A tyrosine in a loop of the target, an MmcQ-like protein from Rhodanobacteraceae, marked the site studied here, together with a loop tryptophan and several charged side chains. The binder was a helical minibinder of 94 residues. All structures and outcomes below came from a structural model and remain plausible but untested predictions.

Target sequence: MTSKQAHGLTAIQLDALCGKWPGVTRDIKWGADLVFSVGGKMFAVTPSDGSEGGRLSCKVADERFLELTDQPGVIPAPYMARAHWISITEPRRFSTAELEMFILDAYILVRAKLTKKLQAQLGELPTWKAKK

Starting binder sequence: SKEFKNSPEYKKAIFLLIKKALKHFGLLDEKIEEEVAEVVESATNLKEIVKFAKKIIYKNPEISSEIFFGLMIIEDIDSEEELEEFLEELEEEE

This is the structural model for those sequences.
């Protein structure tokens, strides 16, 4: 019964969260999906128009994959189960802060697999700060 | 990179993705499978594949998120290791 009743993160909220993180680019693929990438590798995807309840797909840590996909409203992302991507099909089950942490964790994980040269060029990792 | 995205393995991934999505939604038959093969073989870029996919989606909108997500994965792949992992994912269902 709180501010968590909203749809998942909007495109504006996602851009405000991660759009200025080092190396982040964003693209709307084929008029359908908003894709955030770091160093040219995607880390988070959502329908560009907020459809499907604001479904959010992202990379997760290997050790969290089974735990997360065992929850209602979280499934292995299509064709990316082996790569340990999830799709959050019911983002309203999570707070705004929890969704933002999923995005930050995904950014860190994907960035960590970029070349060492590129990682060094990106500098310090961003941090997430709770709002009071 | 250009050579990688024209390789037989890359085109195989596109074909298997679309075929698997069609099969999952009960839309696969010999006619559409042949059409997919022709489109994939003749395409010079993913935009041509997406144009074909949009025709399928127009008649069967429920397949949209799966096909577009798969094509986005394919576009994101930029190494033989990633392509091999994706092919293994696509070939696993039997």
């Amino acid at each position: 019964m709180t501010s968590k009743q909203a749809h998942g993160l909007t495109a504006i909220q996602l851009d405000a969260l991660c759009g200025k993180w080092p190396g982040v680019t964003r693209d709307i693929k084929w008029g359908a999906d908003l894709v955030f990438s770091v160093g040219g590798k995607m880390f988070a995807v959502t329908p560009s128009d907020g459809s499907e309840g604001g479904r959010l797909s992202c990379k997760v840590a290997d050790e969290r994959f089974l735990e997360l996909t065992d929850q209602p409203g979280v499934i292995p992302a299509p064709y990316m189960a082996r790569a340990h991507w999830i799709s959050i099909t019911e983002p309203r089950r999570f707070s705004t802060a929890e969704l933002e942490m999923f995005i930050l964790d995904a950014y860190i994980l994907v960035r960590a697999k970029l070349t060492k040269k590129l990682q060094a060029q990106l500098g310090e990792l961003p941090t997430w700060k709770a709002k009071k | 990179s250009k050579e990688f995205k024209n390789s037989p393995e890359y085109k195989k991934a596109i074909f298997l993705l679309i075929k698997k999505a069609l099969k999952h939604f009960g839309l696969l038959d010999e006619k559409i499978e042949e059409e997919v093969a022709e489109v994939v073989e003749s395409a010079t870029n993913l935009k041509e594949i997406v144009k074909f996919a949009k025709k399928i989606i127009y008649k069967n909108p429920e397949i949209s998120s799966e096909i577009f997500f798969g094509l986005m994965i394919i576009e994101d792949i930029d190494s033989e290791e990633e392509l091999e992992e994706f092919l293994e994912e696509l070939e696993e269902e039997e």

Each variant carried one swap in the binder and was compared with the current lead, initially the starting design.

The swap L71->Y replaced a leucine in binder helix 5 that rested against target W30. The variant ranked far lower. Tyrosine still touched W30, and binder L46 joined it, so lost contact did not explain the result; the larger, more polar ring may have fitted poorly.

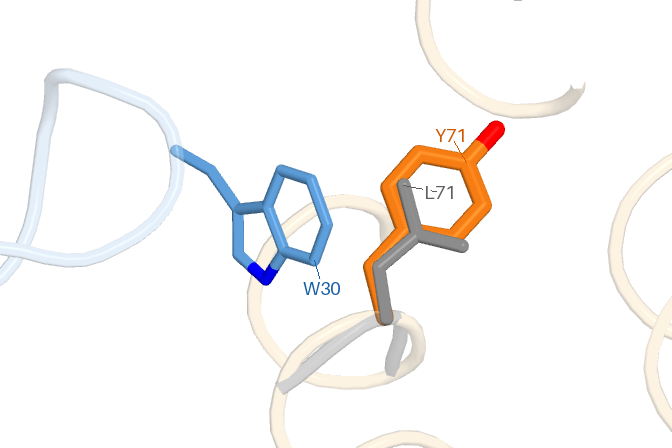
L71->Y beside target W30, with the old side chain in gray, the new one in orange and the target in blue. Each close-up shows one of several predicted models, with close polar atoms joined by dashes; the text goes by what most predictions agree on, which may be fewer bonds.

In helix 6, L90->E put a charge in place of a leucine lying against target Y79. It underperformed heavily in silico. Glutamate still reached Y79, but probably at the cost of placing a carboxylate, which favors water, in nonpolar surroundings.

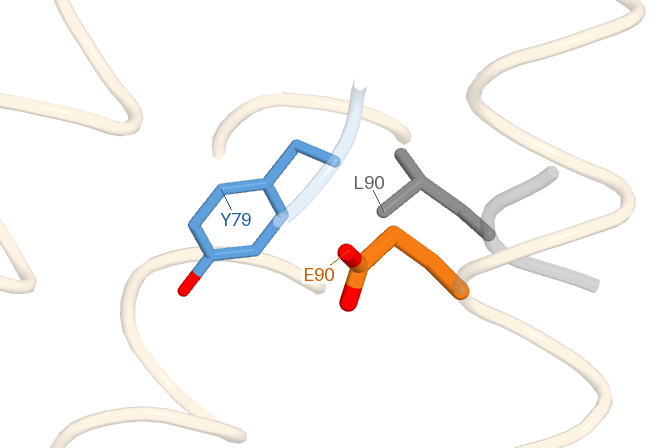
L90->E next to target Y79.

F69->H altered a helix 5 ring that contacted target V45, S57, A77 and P78. This variant ranked much lower, and the model could not place it with confidence. The smaller, polar histidine was presumably a poor filler for this largely nonpolar patch.

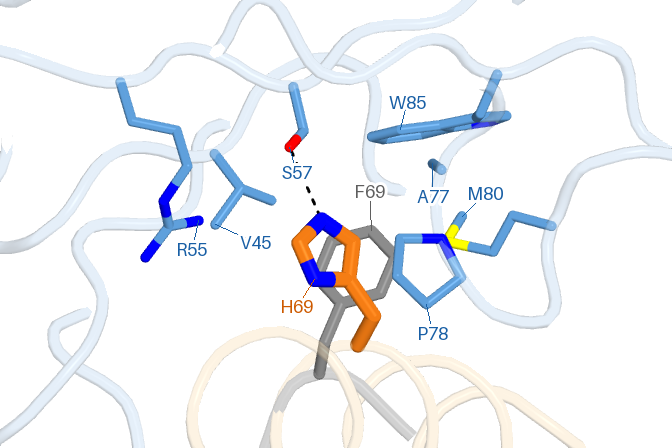
F69->H among target V45, R55, S57, A77, P78, M80 and W85.

K20->L changed a helix 2 lysine that leaned on target Y79. The variant outperformed the starting design in silico and became the current lead. Leucine kept the contact, although binder I73 lost its own with Y79. It probably offered the ring a hydrocarbon surface without bringing a charge into the interface.

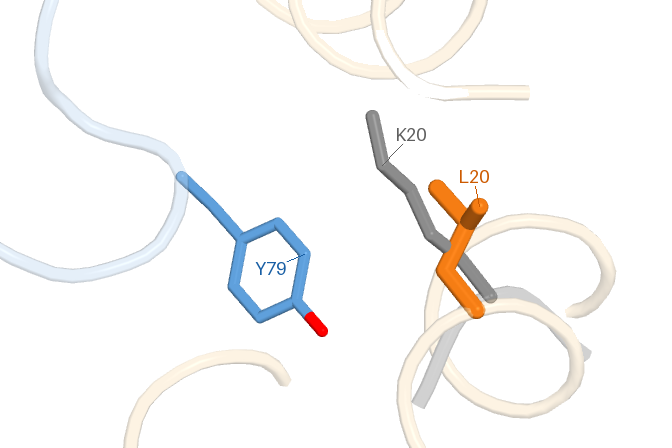
K20->L against target Y79.

One helical turn away, L17->I exchanged another neighbor of target Y79 for its isomer. The result ranked far below the lead. Isoleucine kept the contact and added a backbone hydrogen bond to Y79, while binder F69 gained target M80 and W85, binder M72 lost target V35, and binder E89 stopped resting on target A81. Branching close to the backbone may have shifted the fit unfavorably.

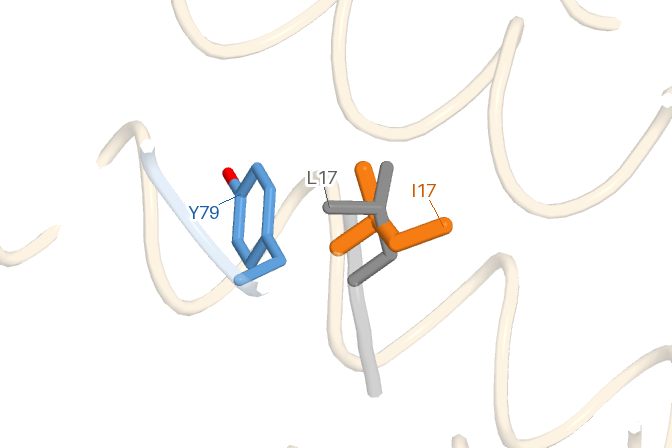
L17->I alongside target Y79.

E88->D shortened a helix 6 glutamate that lay against target R82 and formed a salt bridge with it. The ranking was essentially unchanged, and the lead was kept. Aspartate only grazed R82, suggesting that this bridge was dispensable, perhaps because binder E92 also paired with that arginine.

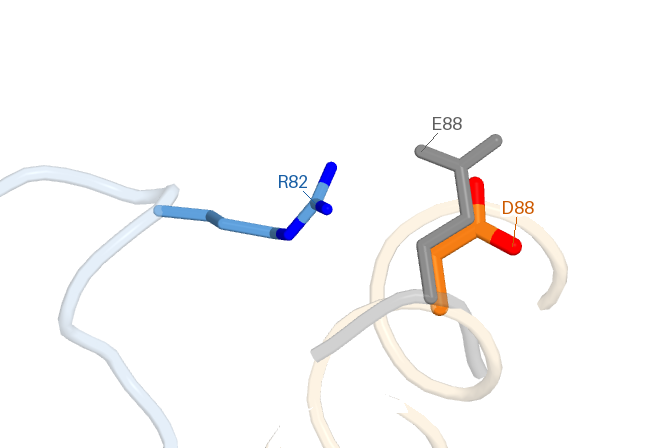
E88->D near target R82.

S65->R lengthened a helix 5 serine that had only brushed target E52 and R55. The variant ranked higher and became the current lead, with K20->L retained. Arginine formed salt bridges with target D33 and E52, hydrogen-bonded to the backbone of target A32, and lay against target P47 and E52. Its reach and positive charge apparently suited an acidic patch that serine had left unused.

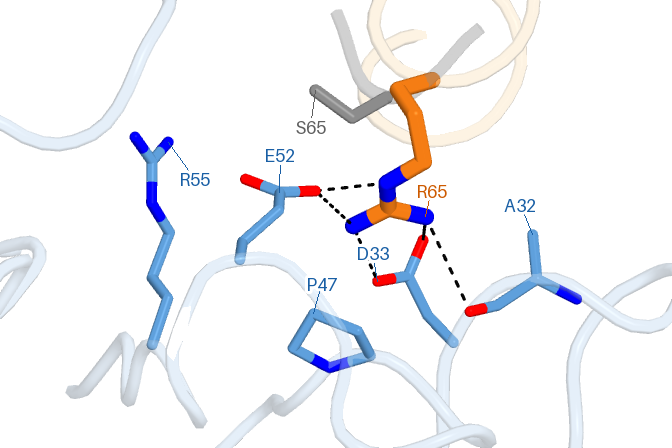
S65->R with target A32, D33, P47, E52 and R55.

F68->L removed a helix 5 ring that sat against target W30 and A32. In silico, it underperformed the lead by a wide margin. No reliable binding arrangement emerged, possibly because leucine lacked the broad, flat face that phenylalanine presented to the tryptophan.

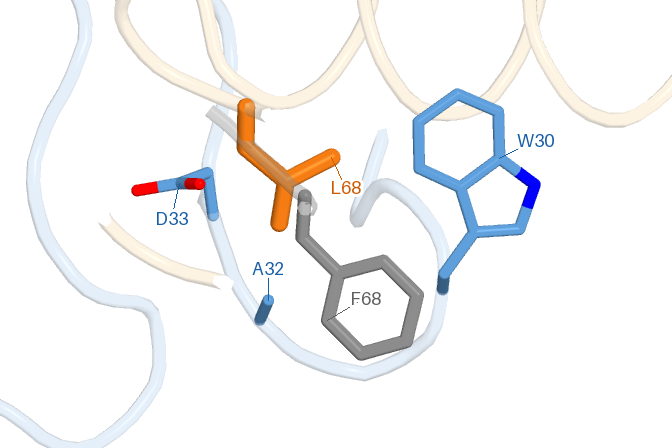
F68->L overlaid on the earlier design's pose, with target W30, A32 and D33.

L20->W enlarged the leucine introduced beside target Y79. This design ranked far lower. Tryptophan made no consistent contact with the target. Together with the earlier lysine, it suggested that the position called for a nonpolar side chain of moderate size.

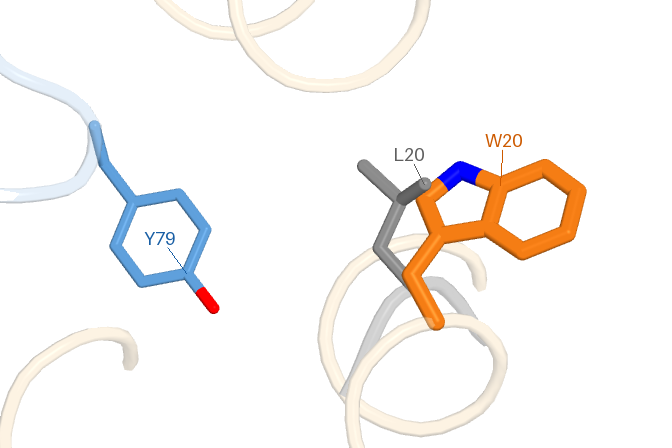
L20->W in the vicinity of target Y79.

D76->T replaced a helix 5 aspartate that held target K41 through a salt bridge and a backbone hydrogen bond, and also touched target M42 and hydrogen-bonded to its backbone. The variant fell far down the ranking. Threonine only skimmed M42, and the polar links disappeared. A carboxylate was probably needed to engage both the lysine and the adjoining backbone.

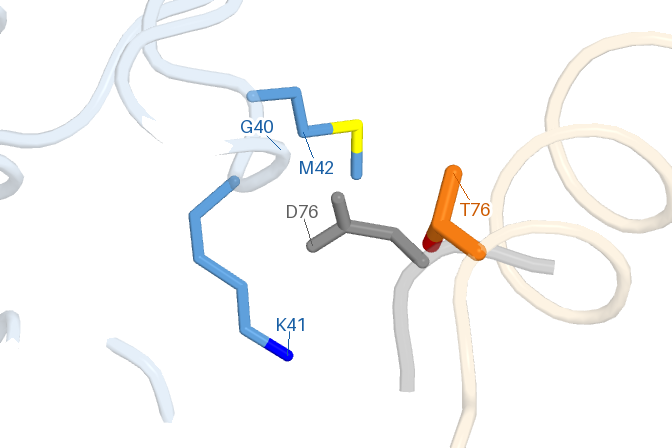
D76->T beside target G40, K41 and M42.

In helix 6, E82->W replaced another salt-bridge partner of target K41. It underperformed severely in silico, leaving the binder's placement uncertain. Either the lost charge or the added bulk could have been responsible.

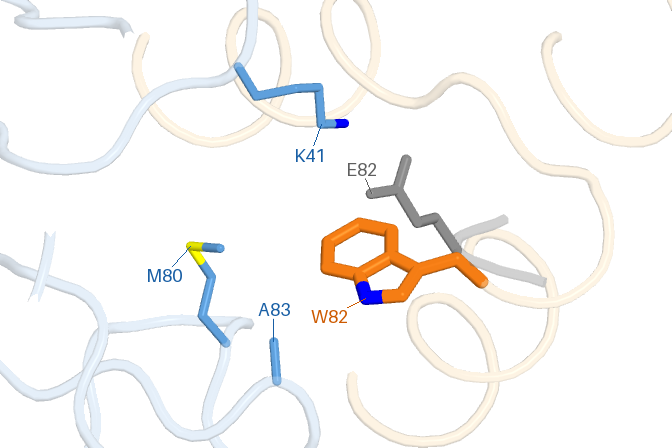
E82->W superimposed on the earlier design's pose, with target K41, M80 and A83.

E92->G removed a side chain near the end of helix 6 that formed a salt bridge with target R82. The variant ranked about level with the lead and was not adopted. Glycine had no lasting target contact, so this bridge also seemed expendable, perhaps because exposed ion pairs compete with water.

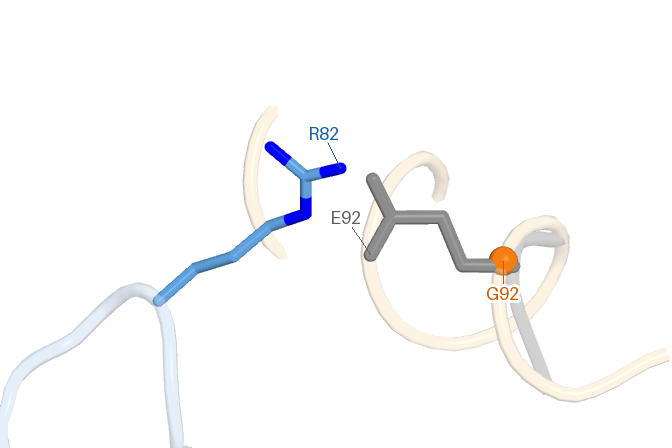
E92->G near target R82.

E89->Y changed a helix 6 glutamate that lay along target Y79, M80, A81 and R82 and hydrogen-bonded to the backbone of the last two. The variant ranked lower. Tyrosine touched Y79 and R82 but made neither hydrogen bond, suggesting that a ring could not replace a carboxylate fitted to this loop and helix start.

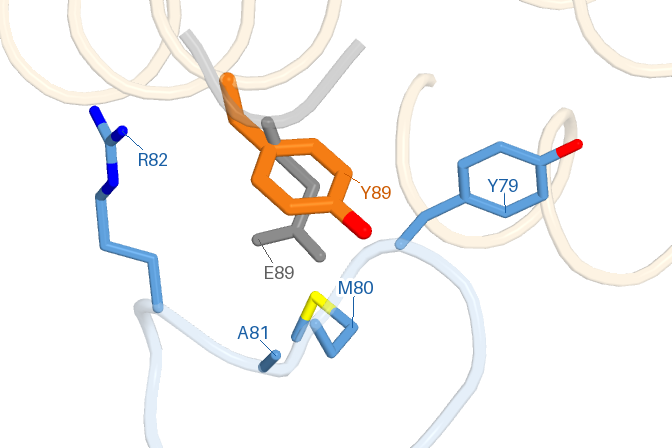
E89->Y along target Y79, M80, A81 and R82.

M72->H replaced a helix 5 methionine nestled against target D33, V35, M42 and V45. This swap underperformed in silico. Histidine hydrogen-bonded to D33, kept M42 and reached target K29 and W30, but left both valines. Binder R65 also lost its bridge to D33 and came close to the like-charged target R55. The new hydrogen bond apparently did not repay these losses.

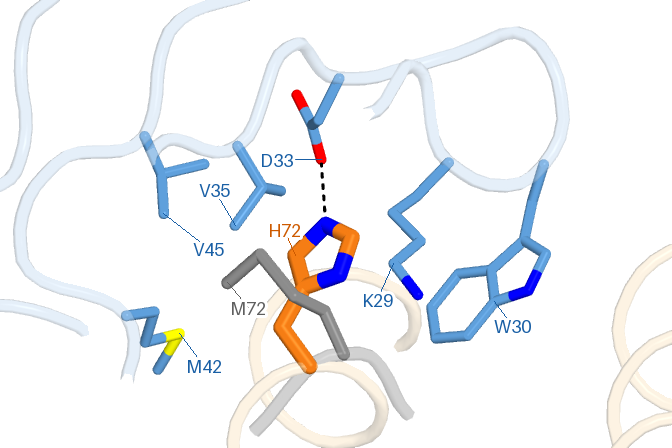
M72->H among target K29, W30, D33, V35, M42 and V45.

E89->S shortened the glutamate that ran along target Y79 through R82 and bonded to the backbone there. It ranked well below the lead, by a large margin. Serine retained contact with Y79 and a hydrogen bond to the R82 backbone, but lost M80 and A81. Since tyrosine had lost those too, the position seemed to need both the length and the carboxylate of glutamate.

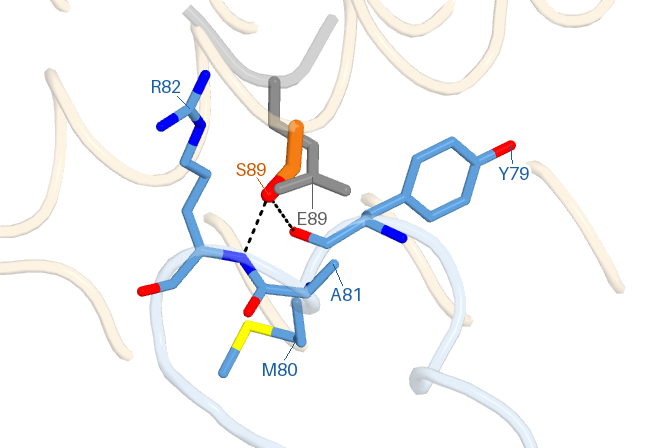
E89->S beside target Y79, M80, A81 and R82.

E85->M neutralized a helix 6 glutamate resting on target R82. In silico, the variant performed on a par with the lead, which stayed in place. Methionine touched R82 and also target A83, but the extra nonpolar contact brought no evident benefit.

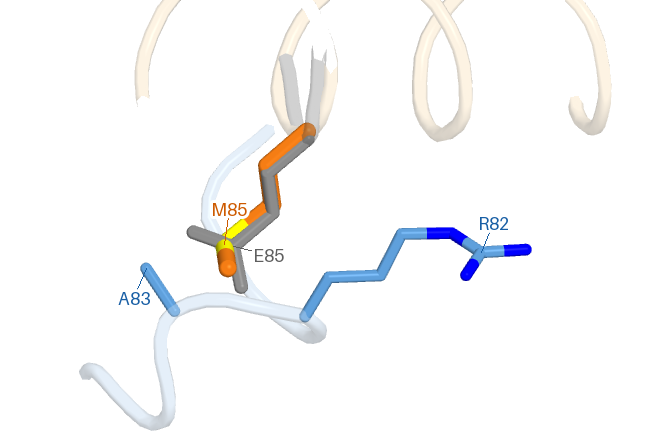
E85->M next to target R82 and A83.

F68->I put a branched aliphatic side chain in place of the ring against target W30 and A32. The variant ranked far lower. As with leucine, the model found no dependable placement, supporting the inference that hydrophobicity alone was insufficient here.

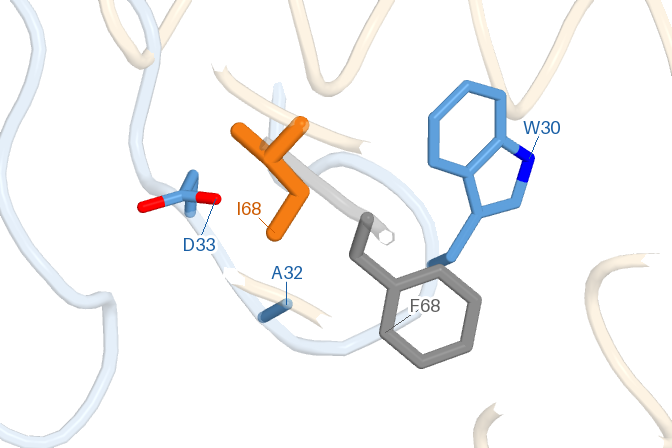
F68->I laid over the earlier design's pose, with target W30, A32 and D33.

L90->F enlarged the helix 6 leucine adjoining target Y79. It underperformed the lead in silico. Phenylalanine still touched Y79, while binder E93 no longer did. Given the earlier glutamate result, the position appeared to favor a side chain that was both nonpolar and compact.

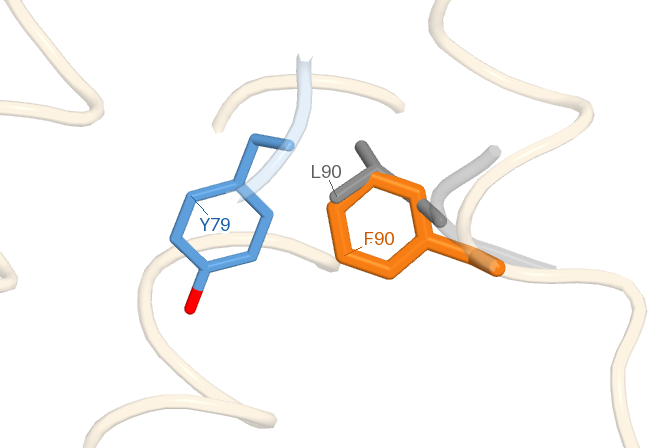
L90->F against target Y79.

The best design overall carried K20->L and S65->R. It ranked higher than the start, and its interface was predicted with confidence.

Final binder sequence: SKEFKNSPEYKKAIFLLIKLALKHFGLLDEKIEEEVAEVVESATNLKEIVKFAKKIIYKNPEISREIFFGLMIIEDIDSEEELEEFLEELEEEE

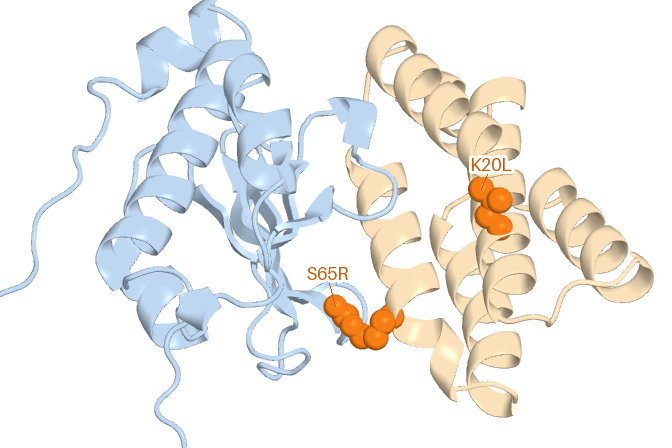
The final complex, with the target in pale blue, the binder in pale orange and the side chains differing from the start as orange spheres.

Overall, the predictions favored a closely fitted nonpolar surface around target Y79, with leucines at binder positions 17, 20 and 90. In helix 5, they favored phenylalanine at 68 and leucine at 71 against target W30, phenylalanine at 69 by target P78, and a flexible methionine at 72 over target V35, M42 and V45.

The preferred polar partners were binder R65 between target D33 and E52, binder D76 and E82 at target K41, and binder E89 against the backbone of target A81 and R82. Binder positions 85, 88 and 92, around the target R82 side chain, each tolerated the swap tried there. The predictions argued against charges or large rings at binder positions 20 and 90, isoleucine at 17, aliphatic replacements at 68, more polar rings at 69, 71 and 72, and removal of the carboxylates at 76, 82 and 89.